# Fitting a nanobody to an acidic thioesterase sheet

A beta sheet scattered with carboxylates is an awkward surface to grip. Its acids are costly to strip of water, its exposed backbone needs precisely aligned hydrogen bonds, and its nonpolar side chains lie among polar neighbours. Our target, a PaaI family thioesterase from Bacillales, presents this mixture on its strands and an adjoining loop.

Target sequence: MKTDTDYLDWLKDHFESSPYWKTLGISFHSLEKGDVCVKLVVTEKVKNINNTLHGGAIVSLLDVAISSTLRSLQPELVTTVSLTTNFINPAKLGKTVYATANVVSSKSRIQYVESEVLDEDGLIIANAVGVFSLIKKKD

Starting nanobody (VHH): DVQLVESGGGVVQPGGSLRLSCVASGYKSILYIMGWYRQAPGKEREKVAHIMSAGWTNYADSAKGRFTISRDESKNTVYLQMNSLRPEDTAAYYCRANDLVTGDVYWGQGTLVTVSS

Here is the predicted structure of the unmutated complex.
């Protein structure tokens, strides 16, 4: 990529076109280098049996907020090593939820990260701490 | 319209301290990240610190151990306590905030910090 703007435009399309993001209905709310917000609407596809956002979808949103934040900072591929999640409040069917992430510390390839999910009113739905690894490109 | 008003800048000797404040008003939803950036003459604007709505903080390497970001209980005011100031900290300091629902980013007008003997 020739510029940060060109790379971020490519990154947006790359993630939003992926089957998993499409399946869950995840999209970028905003995307800047190091400052990423992803969103998801609680639809019938992602609800649990109690008509709130499925815990698996919450974890997915936390994970992609972290991975897309790391990818906005540098081009290396990333892989999840651990993600410890606290589920705090339910997100009801029809609500939009937003996820952001923060890089706490970086030691070589190892990234110590945190993430949170909020609803439209700023109510905390979940948070997480995690360890992600940057992966060398084969070429 | 969202307004971010910074205060607390000034001239201080090396080793001194300053406390910056940023008061936000007019926002439509929640300012889920608030933080401080700075720009020295001839340099690009760089992040100093931010605080997320959960209270989690992030610091640039240059700020770690010397600066502390905090946010008041009402969530409309963010502070930057700057200790052990160095001449390299001389810059215009800008408050930044992100509105959750609109996705908009807002900037204050800046407050000048000068560290010199």
């Amino acid at each position: 990529m020739k510029t940060d703007t060109d790379y971020l435009d490519w990154l947006k399309d790359h993630f939003e076109s992926s089957p998993y993001w499409k399946t869950l209905g995840i999209s970028f709310h905003s995307l800047e280098k190091g400052d990423v917000c992803v969103k998801l609407v609680v639809t019938e596809k992602v609800k649990n049996i109690n008509n709130t956002l499925h815990g698996g979808a919450i974890v997915s949103l936390l994970d992609v907020a972290i991975s897309s934040t790391l990818r906005s900072l540098q081009p290396e591929l990333v892989t999840t090593v651990s993600l410890t999640t606290n589920f705090i409040n339910p997100a009801k069917l029809g609500k939009t939820v937003y996820a952001t992430a923060n890089v706490v510390s970086s030691k070589s390839r190892i990234q110590y990260v945190e993430s949170e999910v909020l609803d439209e009113d700023g109510l905390i739905i979940a948070n997480a701490v995690g360890v992600f690894s940057l992966i060398k490109k084969k070429d | 319209d969202v307004q971010l008003v910074e205060s607390g800048g000034g001239v201080v000797q090396p080793g001194g301290s300053l406390r910056l404040s940023c008061v936000a008003s007019g926002y439509k939803s929640i300012l889920y990240i608030m933080g401080w950036y700075r720009q020295a003459p001839g340099k690009e604007r760089e992040k100093v610190a931010h605080i997320m709505s959960a209270g989690w903080t992030n610091y640039a390497d240059s700020a770690k151990g010397r600066f502390t970001i905090s946010r008041d209980e009402s969530k409309n005011t963010v502070y930057l306590q700057m200790n052990s100031l160095r001449p390299e900290d001389t810059a215009a300091y800008y408050c930044r905030a992100n509105d959750l629902v609109t996705g908009d980013v807002y900037w204050g007008q800046g407050t000048l910090v000068t560290v010199s003997s």

Every structure here is computed, and every verdict on binding comes from scoring a predicted interface, not from measurement. Residues are numbered sequentially along each chain, without an antibody scheme. All changes are to the binder, and each round is compared with the working design, the best so far.

## Round 1

Problem: What does Trp56Phe/Asn98Lys/Thr102Ser do to the starting nanobody?

Solution: Predicted affinity is much higher, and this becomes the working design. In CDR3, Lys98 replaces a hydrogen bond to target Asp35 with a salt bridge and also hydrogen-bonds to target Ser30. In CDR2, the smaller Phe56 keeps target Glu114 and Asn127 but releases Ser115. Binder position 102 still only grazes target His29. Charge pairing is a plausible cause, though no change is isolated.

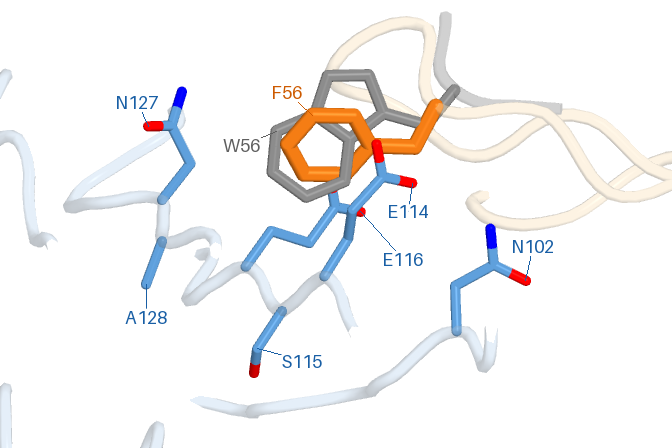
Trp56Phe near target Glu114, Ser115 and Asn127, with the old side chain gray, the new one orange and target residues blue. Each close-up shows one of several predicted models, with close polar atoms joined by dashes; a bond that most other predictions lack is treated as absent in the text.

## Round 2

Problem: How does Met52Phe fare in CDR2?

Solution: It ranks worse, so Met52 stays. Methionine lies against target Thr100, Ala101, Asn102 and Glu116, whereas phenylalanine keeps only Ala101 and Asn102. Binder His50 and Ser53 also lose hydrogen bonds. A flexible chain probably follows this surface better than a rigid ring.

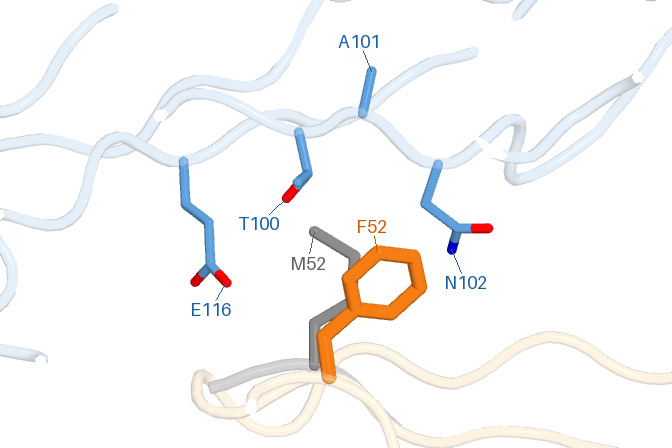
Met52Phe beside target Thr100, Ala101, Asn102 and Glu116.

## Round 3

Problem: What follows from Tyr32Arg/Ser53Gly/Phe56Tyr?

Solution: The set is predicted to be severely damaging. Beforehand, Tyr32 in CDR1 and Ser53 both touch target Leu118, while Phe56 meets target Glu114 and Asn127. The variant cannot be placed reliably, so lost packing is only a guess.

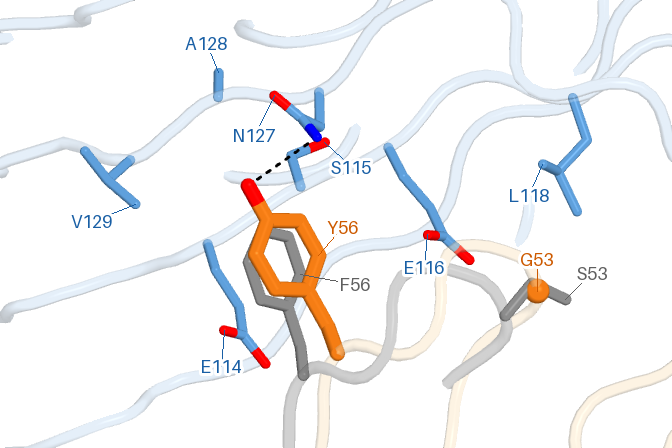
Phe56Tyr and Ser53Gly with target Glu114, Glu116, Leu118 and Asn127.

## Round 4

Problem: Where does Ile30Ser/Tyr32Leu/Ser102Arg rank?

Solution: Far worse, with no dependable model of the complex. In the working design, Ile30 rests on target Gly122 and Tyr32 on target Thr100 and Leu118. Shrinking both may undermine CDR1, although the CDR3 arginine could also contribute.

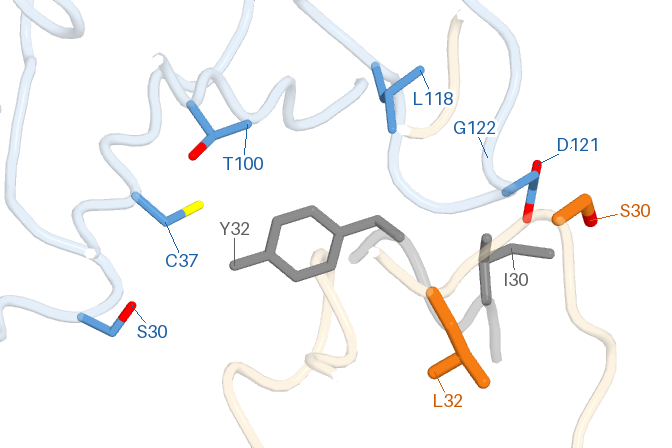
Tyr32Leu and Ile30Ser near target Thr100, Leu118 and Gly122.

## Round 5

Problem: What is the effect of Ser53Ile/Asp104Asn?

Solution: The pair is predicted to improve binding and is carried forward. Ile53 preserves serine's backbone hydrogen bond to target Glu116 and its contact with Leu118, then reaches target Ile124 too. Covering these nonpolar side chains is the likelier explanation, since binder position 104 has no stable contact, but removing its charge could also matter.

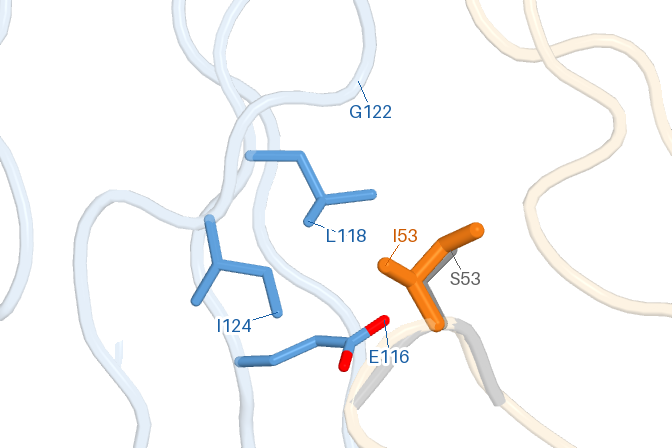
Ser53Ile among target Glu116, Leu118 and Ile124.

## Round 6

Problem: How does Phe56Trp/Asn58Asp/Arg96Glu compare?

Solution: Predicted affinity is much lower, and no trustworthy pose emerges. Glu96 puts an acid where arginine forms a salt bridge with target Asp35. Asp58 lacks the amide donor suited to the backbone of target Val103. Both seem likelier culprits than Trp56, which the starting design accommodates.

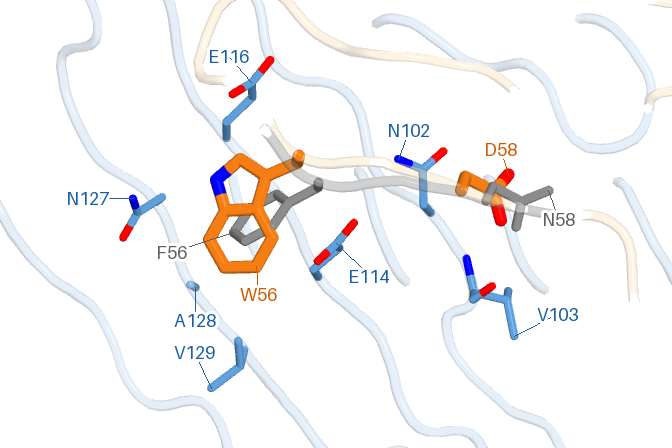
Phe56Trp and Asn58Asp with target Asn102, Val103, Glu114 and Asn127.

## Round 7

Problem: What happens with Ala54His/Gly103Asn?

Solution: It is predicted to be tolerated, ranking about the same, and is not adopted. His54 gains target Ile124 and a hydrogen bond to the Gly122 backbone, while binder Asn103 engages target His29. However, binder positions 53 and 54 lose their backbone bonds to target Glu116, so gains and losses may cancel.

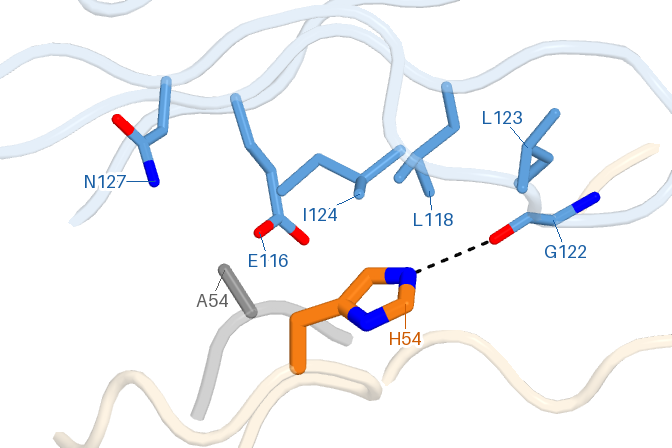
Ala54His beside target Glu116, Gly122 and Ile124.

## Round 8

Problem: What does Asp99Glu do in CDR3?

Solution: It is predicted to be advantageous and joins the working design. The side chain grows by one methylene and keeps its charge. Neither version touches the target consistently, so the contacts do not explain the gain.

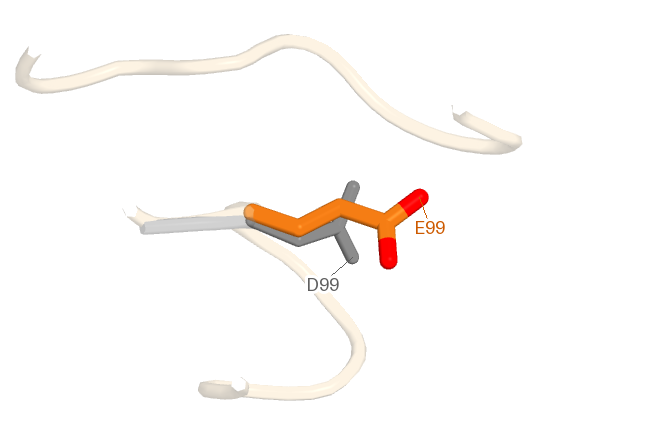
Asp99Glu, with no target residue close enough to draw.

## Round 9

Problem: How does the design respond to Ala54Gln/Thr57Ser/Leu100Pro?

Solution: It ranks far worse, and its placement is uncertain. The original residues make backbone hydrogen bonds to target Glu116, Asn102 and His29, respectively. Proline could distort CDR3 and forfeit leucine's packing, but the CDR2 changes may share the blame.

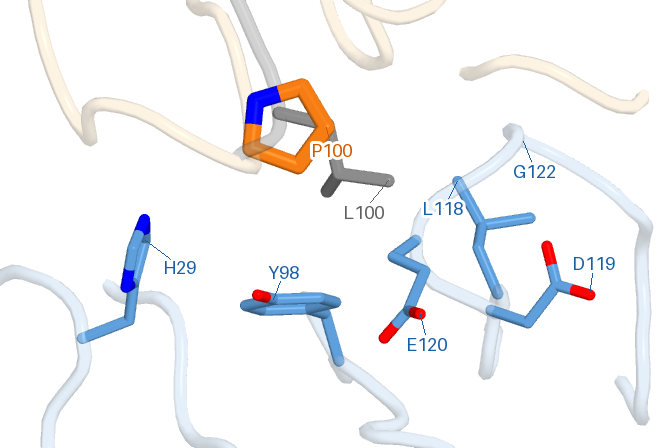
Leu100Pro near target His29, Tyr98, Leu118 and Glu120.

## Round 10

Problem: What comes of Ile30Trp/Ile53Tyr/Gly103Asn?

Solution: The trio is predicted to impair binding greatly. Trp30 adds a hydrogen bond to the backbone of target Asp121, and Asn103 bonds to target His29 and Ser30. Yet Tyr53 loses target Ile124, and binder Lys98 loses its packing against target Asp35. Extra hydrogen bonds apparently need not compensate for poorer fit.

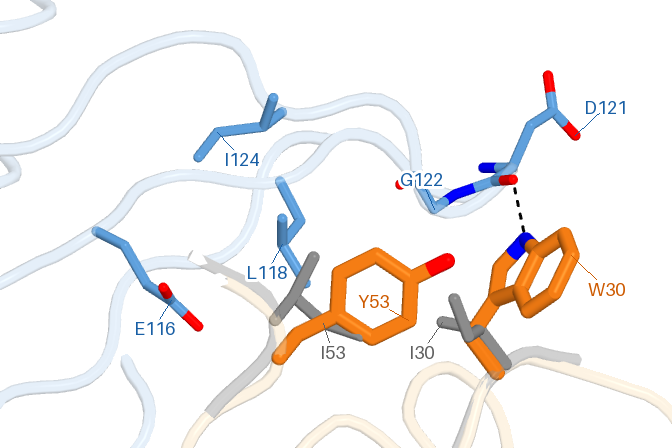
Ile53Tyr and Ile30Trp with target Leu118, Asp121, Gly122 and Ile124.

## Round 11

Problem: What does Leu100Pro do alone?

Solution: Predicted affinity is far lower. Leucine lies against target Tyr98, Leu118 and Glu120, of which proline retains only Tyr98. The backbone bond to target His29 survives, suggesting that the cost lies in shorter reach or altered loop shape. Binder Ile53 and Lys98 lose some packing too.

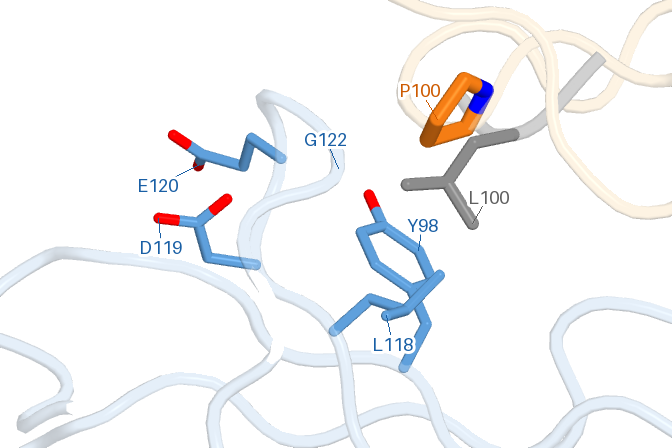
Leu100Pro beside target Tyr98, Leu118 and Glu120.

## Round 12

Problem: Where does Tyr32His/Ile53Tyr/Thr57Asn land?

Solution: It ranks worse. The smaller His32 only brushes target Cys37 and Thr100, where tyrosine sits snugly, and Tyr53 trades target Ile124 for Gly122. Asn57 maintains the backbone bond to target Asn102, so the other two changes look more responsible.

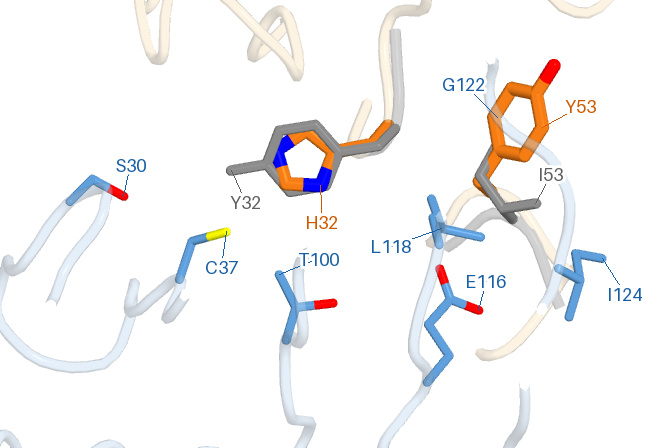
Ile53Tyr and Tyr32His with target Cys37, Thr100, Gly122 and Ile124.

## Round 13

Problem: How does Ile30Ala/Ile53Gly/Arg96Asn perform?

Solution: It is predicted to be damaging. Ala30 scarcely reaches target Gly122, Gly53 keeps its backbone bond but gives up target Leu118 and Ile124, and Asn96 loses the salt bridge to target Asp35. Any of these shortenings could account for the drop.

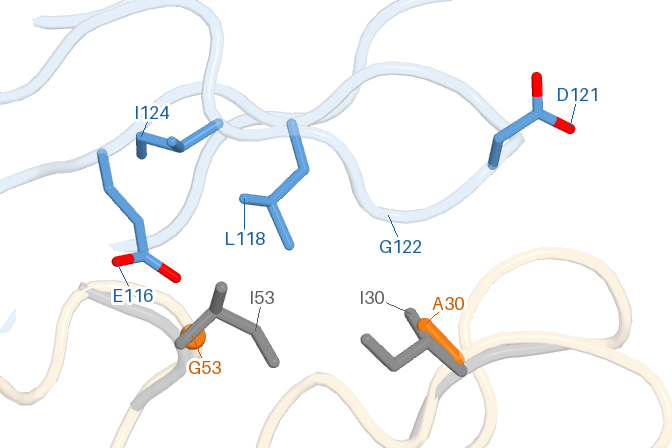
Ile53Gly and Ile30Ala near target Leu118, Gly122 and Ile124.

## Round 14

Problem: What does Leu100Gln/Gly103Tyr bring to CDR3?

Solution: Much lower predicted affinity, without a reliable pose. Glutamine puts a polar amide where leucine meets target Tyr98 and Leu118, and tyrosine adds bulk where glycine skims target His29. Either might disrupt the loop's fit.

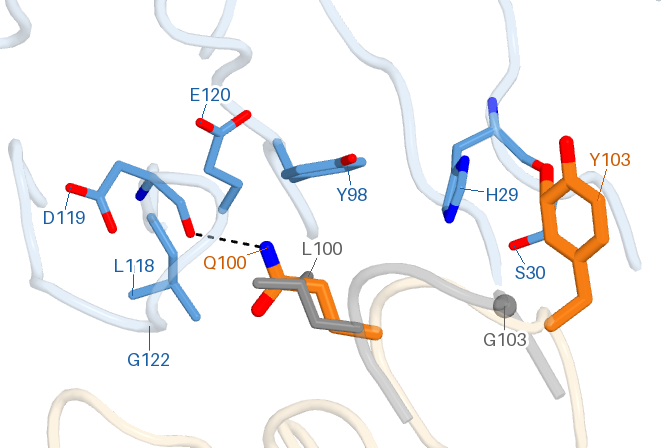
Leu100Gln and Gly103Tyr with target His29, Tyr98 and Leu118.

## Round 15

Problem: What is the verdict on Tyr32Arg/Asn58Ile/Leu100Ile?

Solution: It ranks far worse and yields no credible complex. Arg32 removes the ring lying on target Cys37 and Thr100, Ile58 cannot reproduce asparagine's hydrogen bonds to target Asn102 and Val103, and Ile100 branches differently from leucine. Their effects cannot be separated.

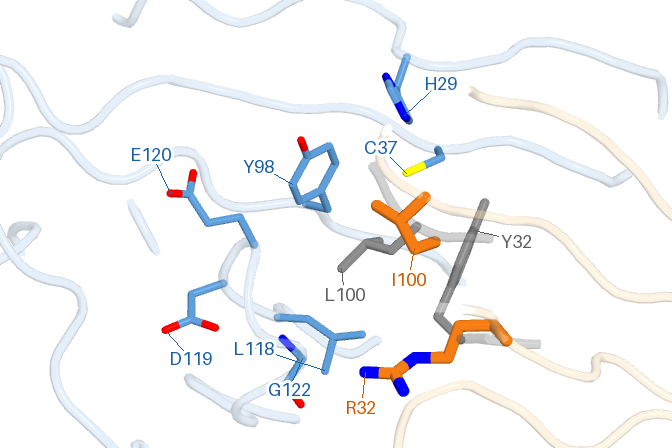
Leu100Ile and Tyr32Arg laid onto the earlier design's pose, near target Cys37, Tyr98 and Leu118.

## Round 16

Problem: How does CDR2 take Ile53Pro?

Solution: The change is predicted to impair binding severely, leaving the pose unresolved. Ile53 bonds through its backbone to target Glu116. Proline has no backbone NH to donate and restricts the loop, which probably disturbs both that bond and the packing on target Leu118 and Ile124.

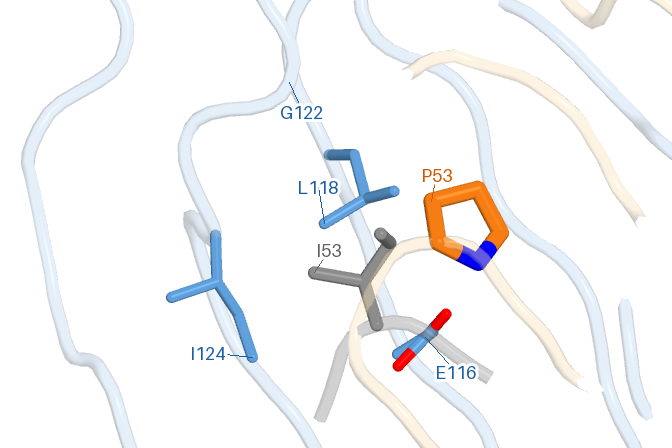
Ile53Pro beside target Glu116, Leu118 and Ile124.

## Round 17

Problem: What results from Met52Phe/Ile53Pro/Lys98Phe?

Solution: Predicted affinity is far lower, with no convincing arrangement. Both CDR2 changes rank poorly alone, and Phe98 removes the amine that engages target Asp35 and Ser30. The proline may suffice to explain the outcome.

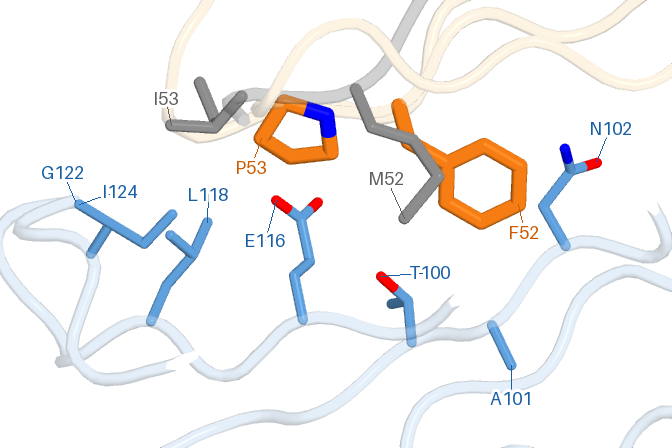
Met52Phe and Ile53Pro with target Thr100, Asn102, Glu116 and Leu118.

## The final design and what this target wants

The best design comes from round 8 and carries Ser53Ile/Trp56Phe/Asn98Lys/Asp99Glu/Thr102Ser/Asp104Asn. It ranks far better than the start, and its interface is predicted with confidence.

Final sequence: DVQLVESGGGVVQPGGSLRLSCVASGYKSILYIMGWYRQAPGKEREKVAHIMIAGFTNYADSAKGRFTISRDESKNTVYLQMNSLRPEDTAAYYCRAKELVSGNVYWGQGTLVTVSS

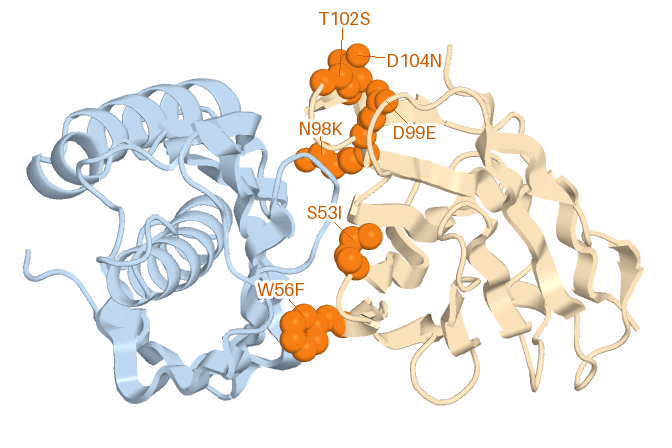
The whole final complex, with the target pale blue, the binder pale orange and side chains that differ from the start as orange spheres.

The predictions favor nonaromatic, hydrophobic side chains at three binder positions: flexible Met52 across target Thr100 to Asn102, Ile53 on target Leu118 and Ile124, and Leu100 on target Tyr98 and Leu118. They also favor Glu99, for reasons the contacts do not reveal.

Combined changes give less direct support to positive Arg96 and Lys98 beside target Asp35, aromatic rings at binder positions 32 and 56, and an amide at 58. Hydrogen bonds from the binder's backbone to target His29, Asn102 and Glu116 complete the modelled interface.

The predictions argue most clearly against proline at binder position 53 or 100 and phenylalanine at 52. More tentatively, they discourage glycine or tyrosine at 53, replacing Tyr32, and placing an acid opposite target Asp35.